# Designing a minibinder against an HTH arsR-type domain-containing protein

Target, an HTH arsR-type domain-containing protein: MKTNHLESAKVFKAFCDETRLAILEMLQSGEKCACVLLEEVEVGQSTLSHHMKILLESGVISARKEGKWTYYSINEQGRKRALGLLQAITETPMLTGEADEKCCEKESVL

Starting minibinder: GNFFSEEDEEEIAILIPIAEGLPPEQLKRQFPQMAAEAAAVEGDDSDEARKLRRMFEAFRDFYNERMRELNQ

Co-folded model of the target and the binder:
Amino acid sequence: MKTNHLESAKVFKAFCDETRLAILEMLQSGEKCACVLLEEVEVGQSTLSHHMKILLESGVISARKEGKWTYYSINEQGRKRALGLLQAITETPMLTGEADEKCCEKESVL
Amino acid sequence: GNFFSEEDEEEIAILIPIAEGLPPEQLKRQFPQMAAEAAAVEGDDSDEARKLRRMFEAFRDFYNERMRELNQ
């Protein structure tokens, strides 16, 4: 039930960058070759490689190599996992409890 | 010394296959861009600067070998 915060952070890292979001948008229309991604996002190859590593590590995308070409696509199971993690860590159940003492007062008896 | 972090090795393992698949003209356009990025951080000791120079070194080695092959 409780998430592994280290692994969850790797998932959320996929979404915390403008270039990575742009790459994900491009992949919504289907699998794309690395050369197409490189041309469209207007970054150098070392920068693209860095982003693809983060996206792959998150599980949100998959890669396959065919001959010389590397192709990337959205990983459906990784997408579902990311949505579930976000929901789990931000859900706010109804809370009832003690809030009647100031934080700087002596210990209360509850 | 010459040991690279596991993270650096993982990024190189992504970098080189992408470079292998680029058309020669796209690959040639990438070289000056990556060289400029590495030069811009010369003398910078941050982890990010070291990674940029490291990635350029790996790319340069691949690029030089590929250009030798194309010139034969």
């Amino acid at each position: 039930m409780k998430t592994n915060h280290l692994e969850s952070a790797k998932v959320f890292k996929a979404f915390c960058d403008e270039t990575r979001l742009a790459i994900l948008e491009m992949l919504q229309s289907g699998e794309k070759c690395a050369c197409v991604l490189l041309e469209e996002v207007e970054v150098g190859q070392s920068t693209l490689s860095h982003h693809m590593k983060i996206l792959l590590e998150s599980g949100v995308i998959s890669a396959r190599k065919e001959g010389k070409w590397t192709y990337y696509s959205i990983n459906e199971q990784g997408r579902k996992r990311a949505l579930g993690l976000l929901q789990a860590i931000t859900e706010t159940p109804m809370l009832t409890g003690e809030a009647d003492e100031k934080c700087c007062e002596k210990e209360s008896v509850l | 010394g010459n040991f690279f972090s596991e993270e650096d090795e993982e990024e190189i393992a992504i970098l080189i296959p992408i470079a292998e698949g680029l058309p020669p003209e796209q690959l040639k356009r990438q070289f000056p861009q990556m060289a400029a990025e590495a030069a811009a951080v010369e003398g910078d000791d941050s982890d990010e600067a070291r990674k940029l120079r490291r990635m350029f070194e790996a790319f340069r080695d691949f690029y030089n070998e590929r250009m030798r092959e194309l010139n034969q």

All structures and binding effects described here were predicted by computation, not measured.

## Helix 1 and its neighbors

The first variant put lysine in place of binder Glu11, alanine in place of Ile14 and aspartate in place of Glu37. Glu11 had hydrogen-bonded to target His50, Ile14 had rested against target Ser49, Met52, Lys53 and Leu56, and Glu37 had hydrogen-bonded to target Ser46. Predicted binding was greatly reduced, and no reliable bound arrangement emerged. Lost nonpolar packing and a positive charge beside target Lys53 may both have contributed.

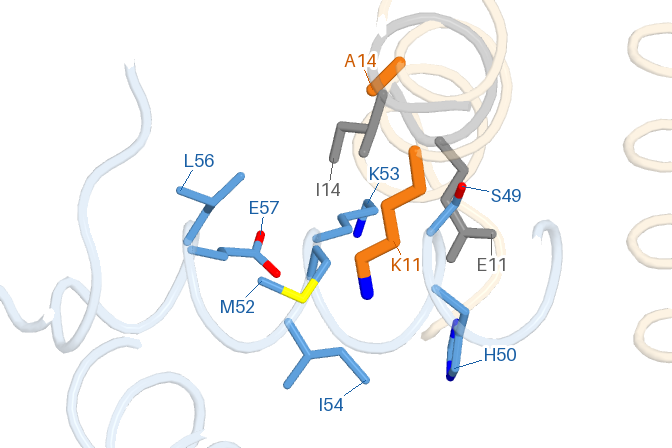
Alanine in place of Ile14 and lysine in place of Glu11, overlaid on the earlier pose near target His50, Met52, Lys53 and Leu56, with old side chains gray, new ones orange and target residues blue. These views use one predicted model apiece and draw its polar contacts as dashes; the text counts only contacts that most of the models share.

Next came glycine in place of Glu20, which had formed a salt bridge with target Lys65, and arginine in place of Gln26, which had hydrogen-bonded to the backbone of target Cys35. The pair sharply reduced predicted binding. The binder could not be placed with confidence, perhaps because two polar anchors were disturbed at once.

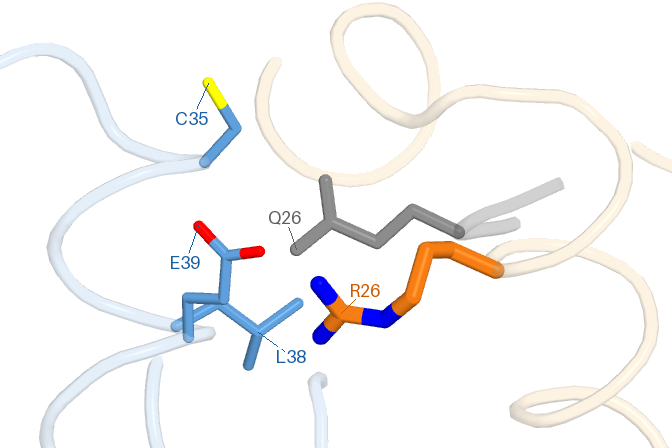
Arginine in place of Gln26, beside target Cys35, Leu38 and Glu39.

Leucine in place of Gly21 added a side chain where the binder had only grazed target Lys68 and Trp69. Predicted binding was greatly reduced. No dependable pose was found, and the position may have lacked room for leucine.

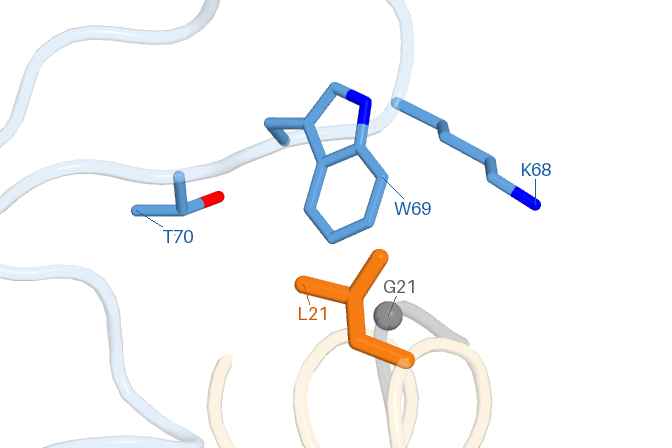
Leucine in place of Gly21, near target Lys68, Trp69 and Thr70.

Another variant carried isoleucine in place of Leu15 and glutamate in place of Leu52. Leu15 had lain against target Gln45, Ser46 and Ser49, with a backbone hydrogen bond to Gln45, while Leu52 had scarcely reached target Ser46. Predicted binding was much reduced, leaving the complex uncertain. Isoleucine branches close to the backbone and may have fitted poorly, although the new charge could also have mattered.

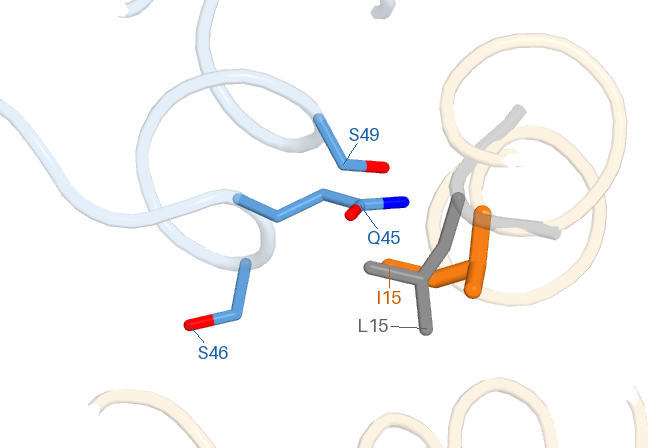
Isoleucine in place of Leu15, with target Gln45, Ser46 and Ser49.

Aspartate in place of Glu11 was combined with isoleucine in place of Lys51 and leucine in place of Phe59. Glu11 had contacted target His50 and Lys53, Lys51 had brushed that histidine, and Phe59 had leaned on target Gln45. This combination reduced predicted binding and gave no trustworthy pose. The shorter aspartate possibly failed to reach the histidine, but its effect was not isolated.

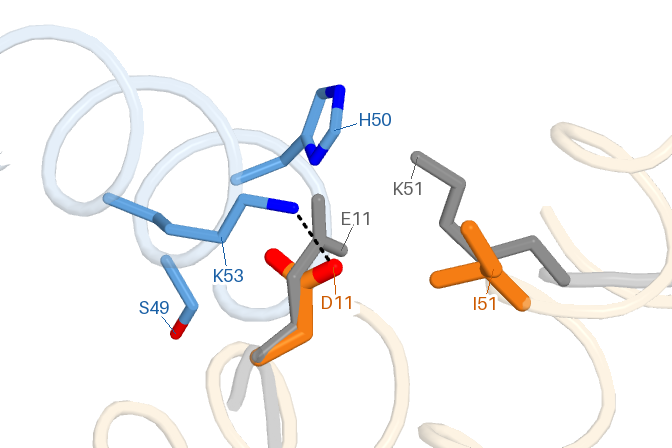
Aspartate in place of Glu11 and isoleucine in place of Lys51, near target Ser49, His50 and Lys53.

The following variant had serine in place of Ala19, glutamate in place of Gln30 and tyrosine in place of Phe31. Ala19 had lightly touched target Gln45, and Phe31 had no consistent partner on the target. Gln30 had contacted target Leu38, Gly44 and Gln45, hydrogen-bonding to the backbone of the last. Predicted binding was reduced. Without a reliable pose, the cause remained unclear.

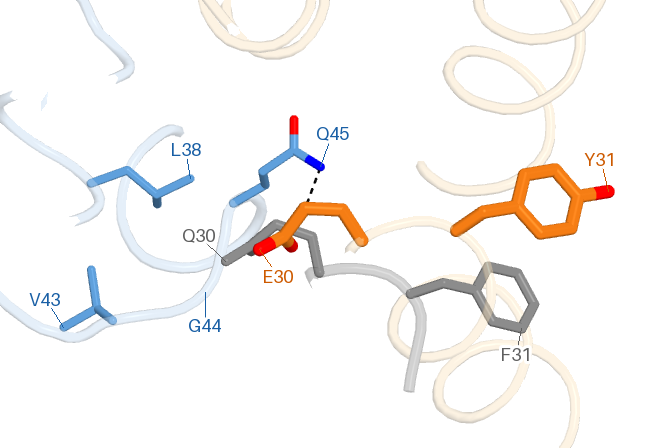
Glutamate in place of Gln30 and tyrosine in place of Phe31, near target Leu38, Gly44 and Gln45.

Proline in place of Leu15 altered only the residue lying across target Gln45, Ser46 and Ser49. It greatly reduced predicted binding, and no convincing complex formed. Proline lacks a backbone amide hydrogen, so it probably distorted helix 1 as well as removing leucine's packing. The starting design remained the running best.

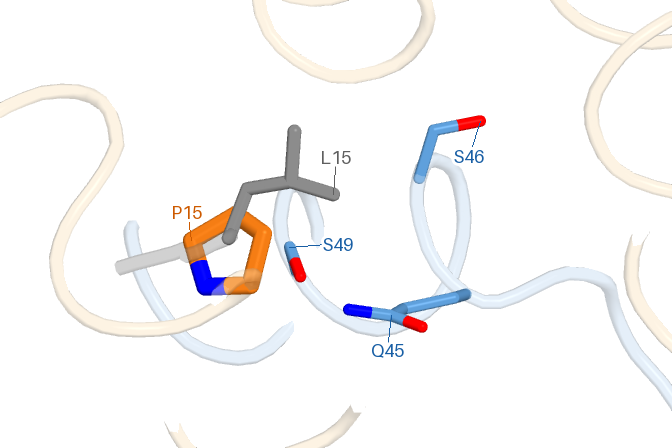
Proline in place of Leu15, with target Gln45, Ser46 and Ser49.

## The edge at target Lys65

Aspartate in place of Pro17 came together with methionine in place of Lys28. Pro17 had made glancing contact with target Lys65, Lys68 and Thr70, whereas Lys28 had no lasting contact with the target. Predicted binding was greatly improved, and the variant became the running best.

Asp17 formed a salt bridge with target Lys65, while Met28 found no steady partner. Binder Ile18 gained packing against target Leu48 and Ser49, and binder Gln26 gained a hydrogen bond to target Glu39, although binder Glu10 lost its packing against target Lys53. Charge pairing and removal of a helical proline were plausible causes, but Met28 could have helped indirectly.

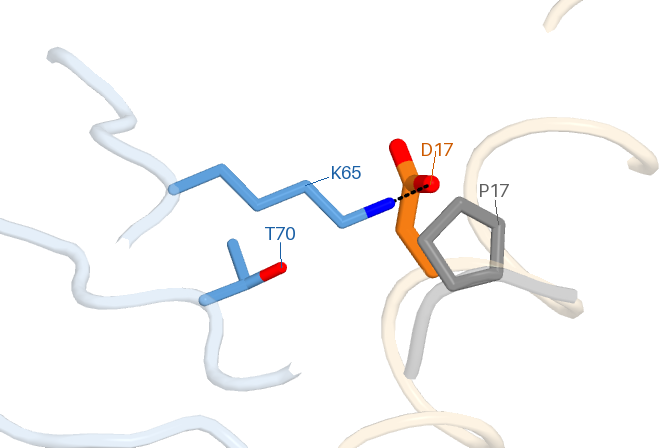
Aspartate in place of Pro17, beside target Lys65 and Thr70.

## The surface around target Gln45

The new running best received alanine in place of Leu15, lysine in place of Arg29 and methionine in place of Gln30. Leu15 had covered target Gln45 and Ser49, Arg29 had paired with target Glu39, and Gln30 had contacted target Leu38 and Gln45. Predicted binding was strongly reduced. Ala15 no longer reached target Ser49, Lys29 lost the salt bridge, and Met30 kept only packing against target Gln45. Binder Gln26 also lost its hydrogen bonds, suggesting a broadly loosened interface.

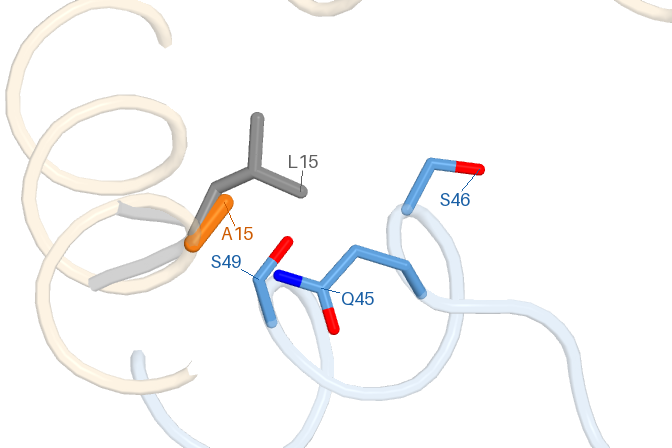
Alanine in place of Leu15, with target Gln45, Ser46 and Ser49.

Phenylalanine in place of Leu15, serine in place of Ala19 and glutamate in place of Gln30 changed three residues that had bordered target Gln45. Together they improved predicted binding, and all were carried forward.

Phe15 spread across target Gln45, Ser46 and Ser49, and Ser19 hydrogen-bonded to target Gln45. Glu30 stayed against target Leu38 but lost the hydrogen bond to the target backbone. The broad ring and new hydroxyl probably outweighed that loss. Ser19 and Glu30 had earlier accompanied Tyr31 in an unfavorable variant, which hinted at a role for Phe15, though the backgrounds differed.

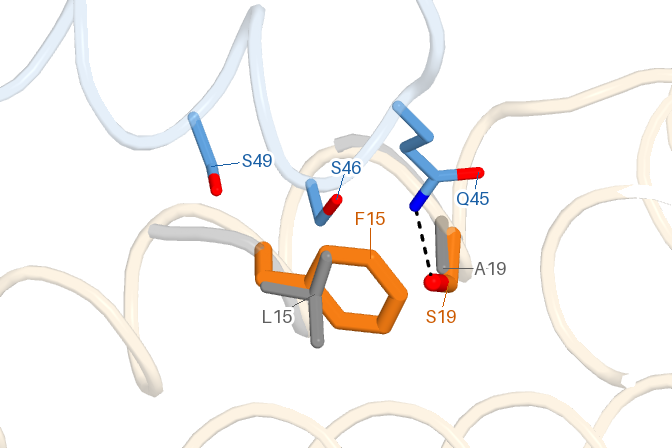
Phenylalanine in place of Leu15 and serine in place of Ala19, with target Gln45, Ser46 and Ser49.

## The binder loop and the charged rim

One variant combined alanine in place of Glu20, glutamate in place of Leu22 and lysine in place of Arg66. Glu20 had paired with target Lys65, Leu22 had nestled against target Cys35 and Leu38, and Arg66 had sat near the like-charged target Lys68. Predicted binding was greatly reduced, with no settled pose. Removing a salt bridge and putting a charge against a nonpolar patch were both likely costs.

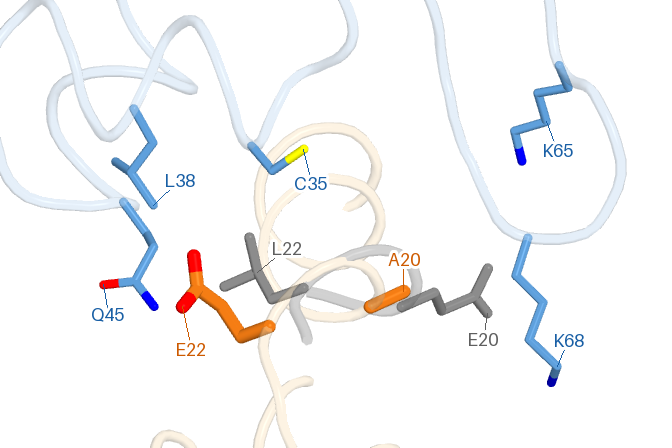
Glutamate in place of Leu22 and alanine in place of Glu20, near target Cys35, Leu38, Lys65 and Lys68.

Phenylalanine went in place of both Asp17, a salt-bridge partner of target Lys65, and Leu52, which had skimmed target Ser46. The replacements markedly reduced predicted binding and left the binder's placement unresolved. A ring could not supply aspartate's charge, and the extra bulk may have been awkward at either site.

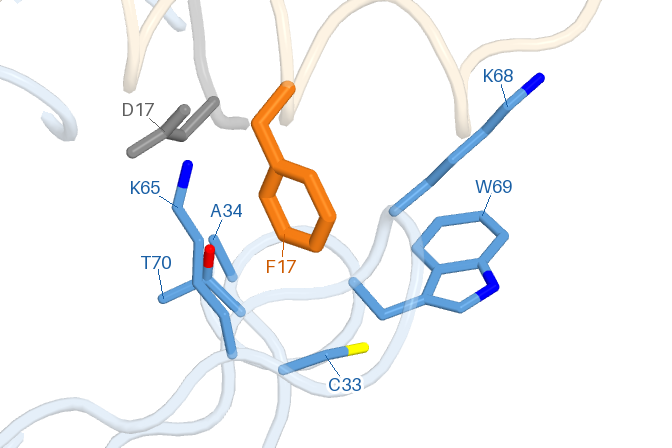
Phenylalanine in place of Asp17, near target Ala34, Lys65, Lys68 and Thr70.

Phenylalanine in place of Glu7, lysine in place of Leu22 and alanine in place of Glu37 followed. On the target, Glu7 had formed a salt bridge with Lys53, Leu22 had covered Cys35 and Leu38, and Glu37 had hydrogen-bonded to Ser46. Predicted binding was greatly reduced, and no reliable complex emerged. Both charges had now fared poorly at binder position 22, consistent with a nonpolar preference, although neither was tested alone.

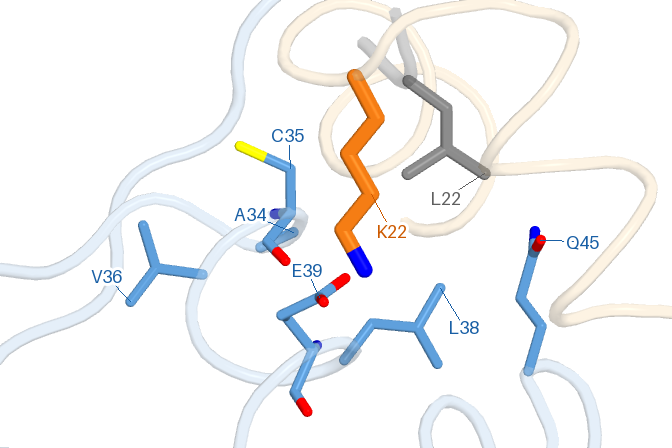
Lysine in place of Leu22, overlaid on the earlier pose near target Cys35, Leu38 and Glu39.

## The target helices from Leu38 to Lys53

Alanine in place of Glu11 was paired with methionine in place of Phe15. The glutamate had engaged target His50 and Lys53, and the ring had spanned target Gln45, Ser46 and Ser49. Predicted binding was sharply reduced. Ala11 lost the hydrogen bond to the histidine, and Met15 held the glutamine but neither serine. Thinner coverage of this target helix was the likely reason.

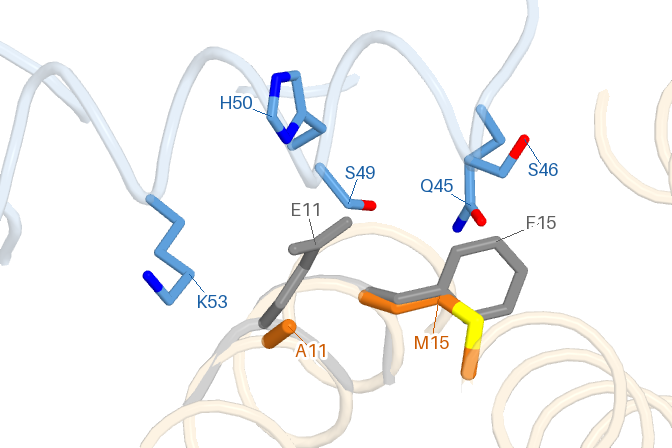
Methionine in place of Phe15 and alanine in place of Glu11, with target Gln45, Ser46, Ser49, His50 and Lys53.

Aspartate in place of Glu30 shortened a side chain that had rested on target Leu38. This reduced predicted binding. Asp30 merely grazed target Gln45, and binder Leu22 and Gln26 lost their contacts with target Cys35. Since the charge was the same, reach appeared to matter.

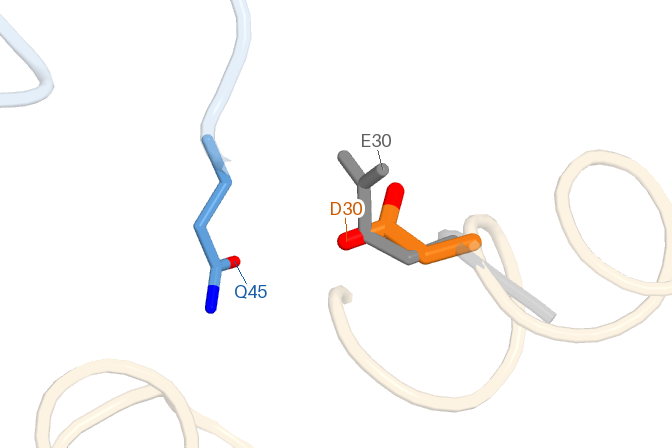
Aspartate in place of Glu30 near target Gln45, with the old binder overlaid on the new pose.

The next variant had serine in place of Phe15, which had covered target Gln45, Ser46 and Ser49, and glutamine in place of Glu37, a hydrogen-bond partner of target Ser46. Predicted binding was greatly reduced. Gln37 preserved its hydrogen bond, and Ser15 added one to target Gln45, but the ring's packing was gone. An extra polar contact apparently could not replace that buried surface.

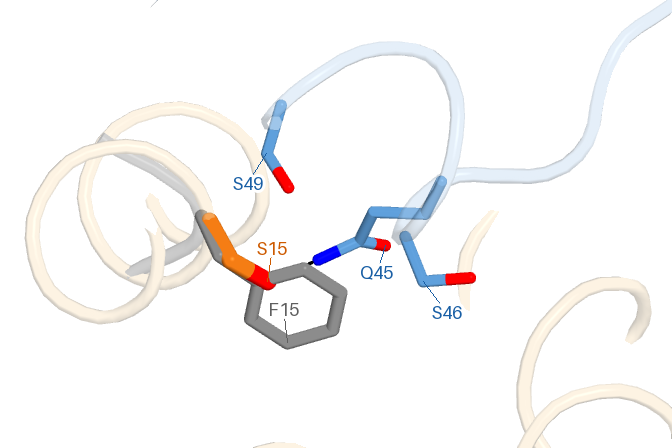
Serine in place of Phe15, with target Gln45, Ser46 and Ser49.

Methionine in place of Phe59 changed a helix 3 residue that had abutted target Gln45. Predicted binding was improved, making this variant the running best. Met59 kept that contact, while binder Glu20 gained packing against target Lys68 and binder Pro23 against target Cys35. The flexible side chain may have let the binder settle more closely. The shorter, branched leucine tried earlier might not have allowed this, but it had come with other replacements.

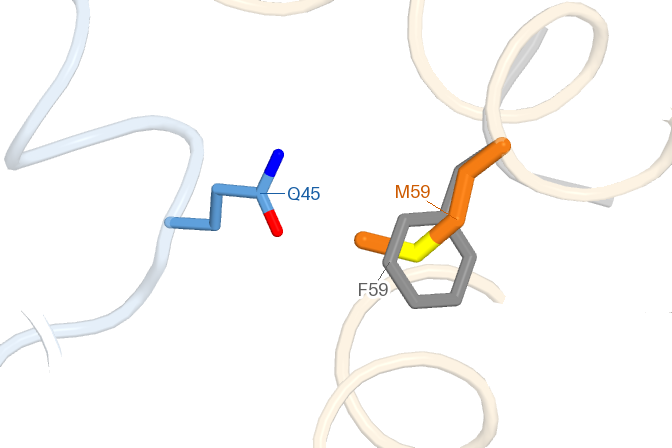
Methionine in place of Phe59, beside target Gln45.

Isoleucine in place of Glu10 was combined with methionine in place of both Phe15 and Leu22. Glu10 had just reached target Lys53, Phe15 had spanned target Gln45, Ser46 and Ser49, and Leu22 had contacted target Cys35 and Leu38. Predicted binding was much reduced. Ile10 packed against the lysine, but both methionines packed only against target Gln45, and binder Ile14 lost target Leu56. These losses probably outweighed the gain.

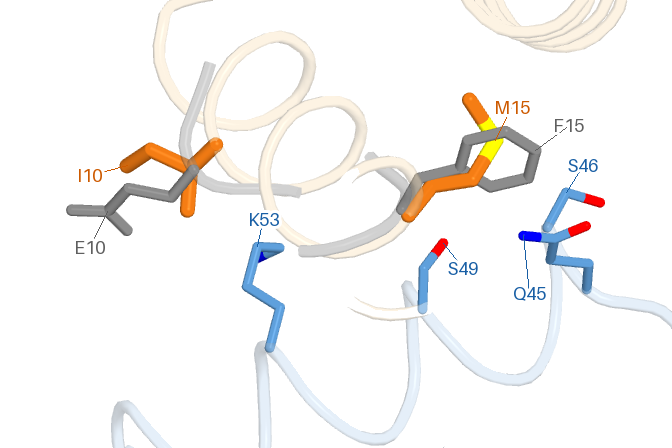
Methionine in place of Phe15 and isoleucine in place of Glu10, with target Gln45, Ser46, Ser49 and Lys53.

## The whole interface

The best design overall carried Asp17, Met28, Phe15, Ser19, Glu30 and Met59. Its interface was modelled with confidence, and its predicted binding was greatly improved over the start.

Final minibinder: GNFFSEEDEEEIAIFIDISEGLPPEQLMREFPQMAAEAAAVEGDDSDEARKLRRMFEAMRDFYNERMRELNQ

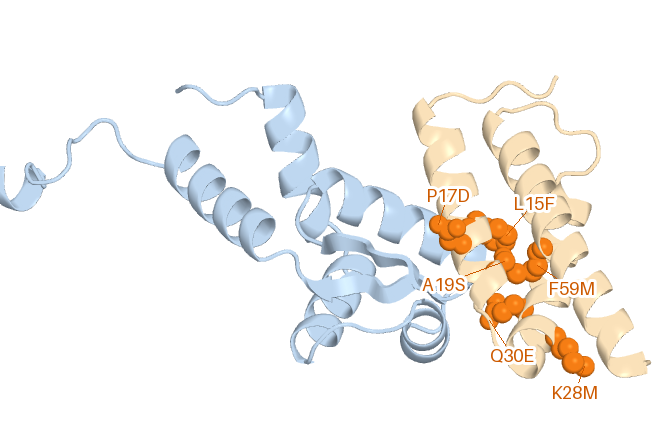
The final complex, with the target pale blue, the binder pale orange and side chains that differ from the start as orange spheres.

The predictions favored a binder that surrounded target Gln45, with a broad aromatic ring at position 15, isoleucine at 18, a small hydrogen-bonding residue at 19 and methionine at 59. Nonpolar packing flanked this center, with binder Ile14 against target Met52 and Leu56, and binder Leu22 against target Cys35 and Leu38. Position 30 did better with enough length to reach target Leu38.

Around the rim, the favored design offered acidic residues at 17 and 20 to target Lys65, glutamates at 11 and 37 to target His50 and Ser46, and Gln26 and Arg29 to target Glu39. Many of these preferences were inferred from combined replacements. Single replacements argued directly against proline at 15, leucine at 21 and aspartate at 30. More tentatively, the predictions disfavored small residues, isoleucine or methionine at 15, a charge at 22, and removal of the acids facing target Lys65.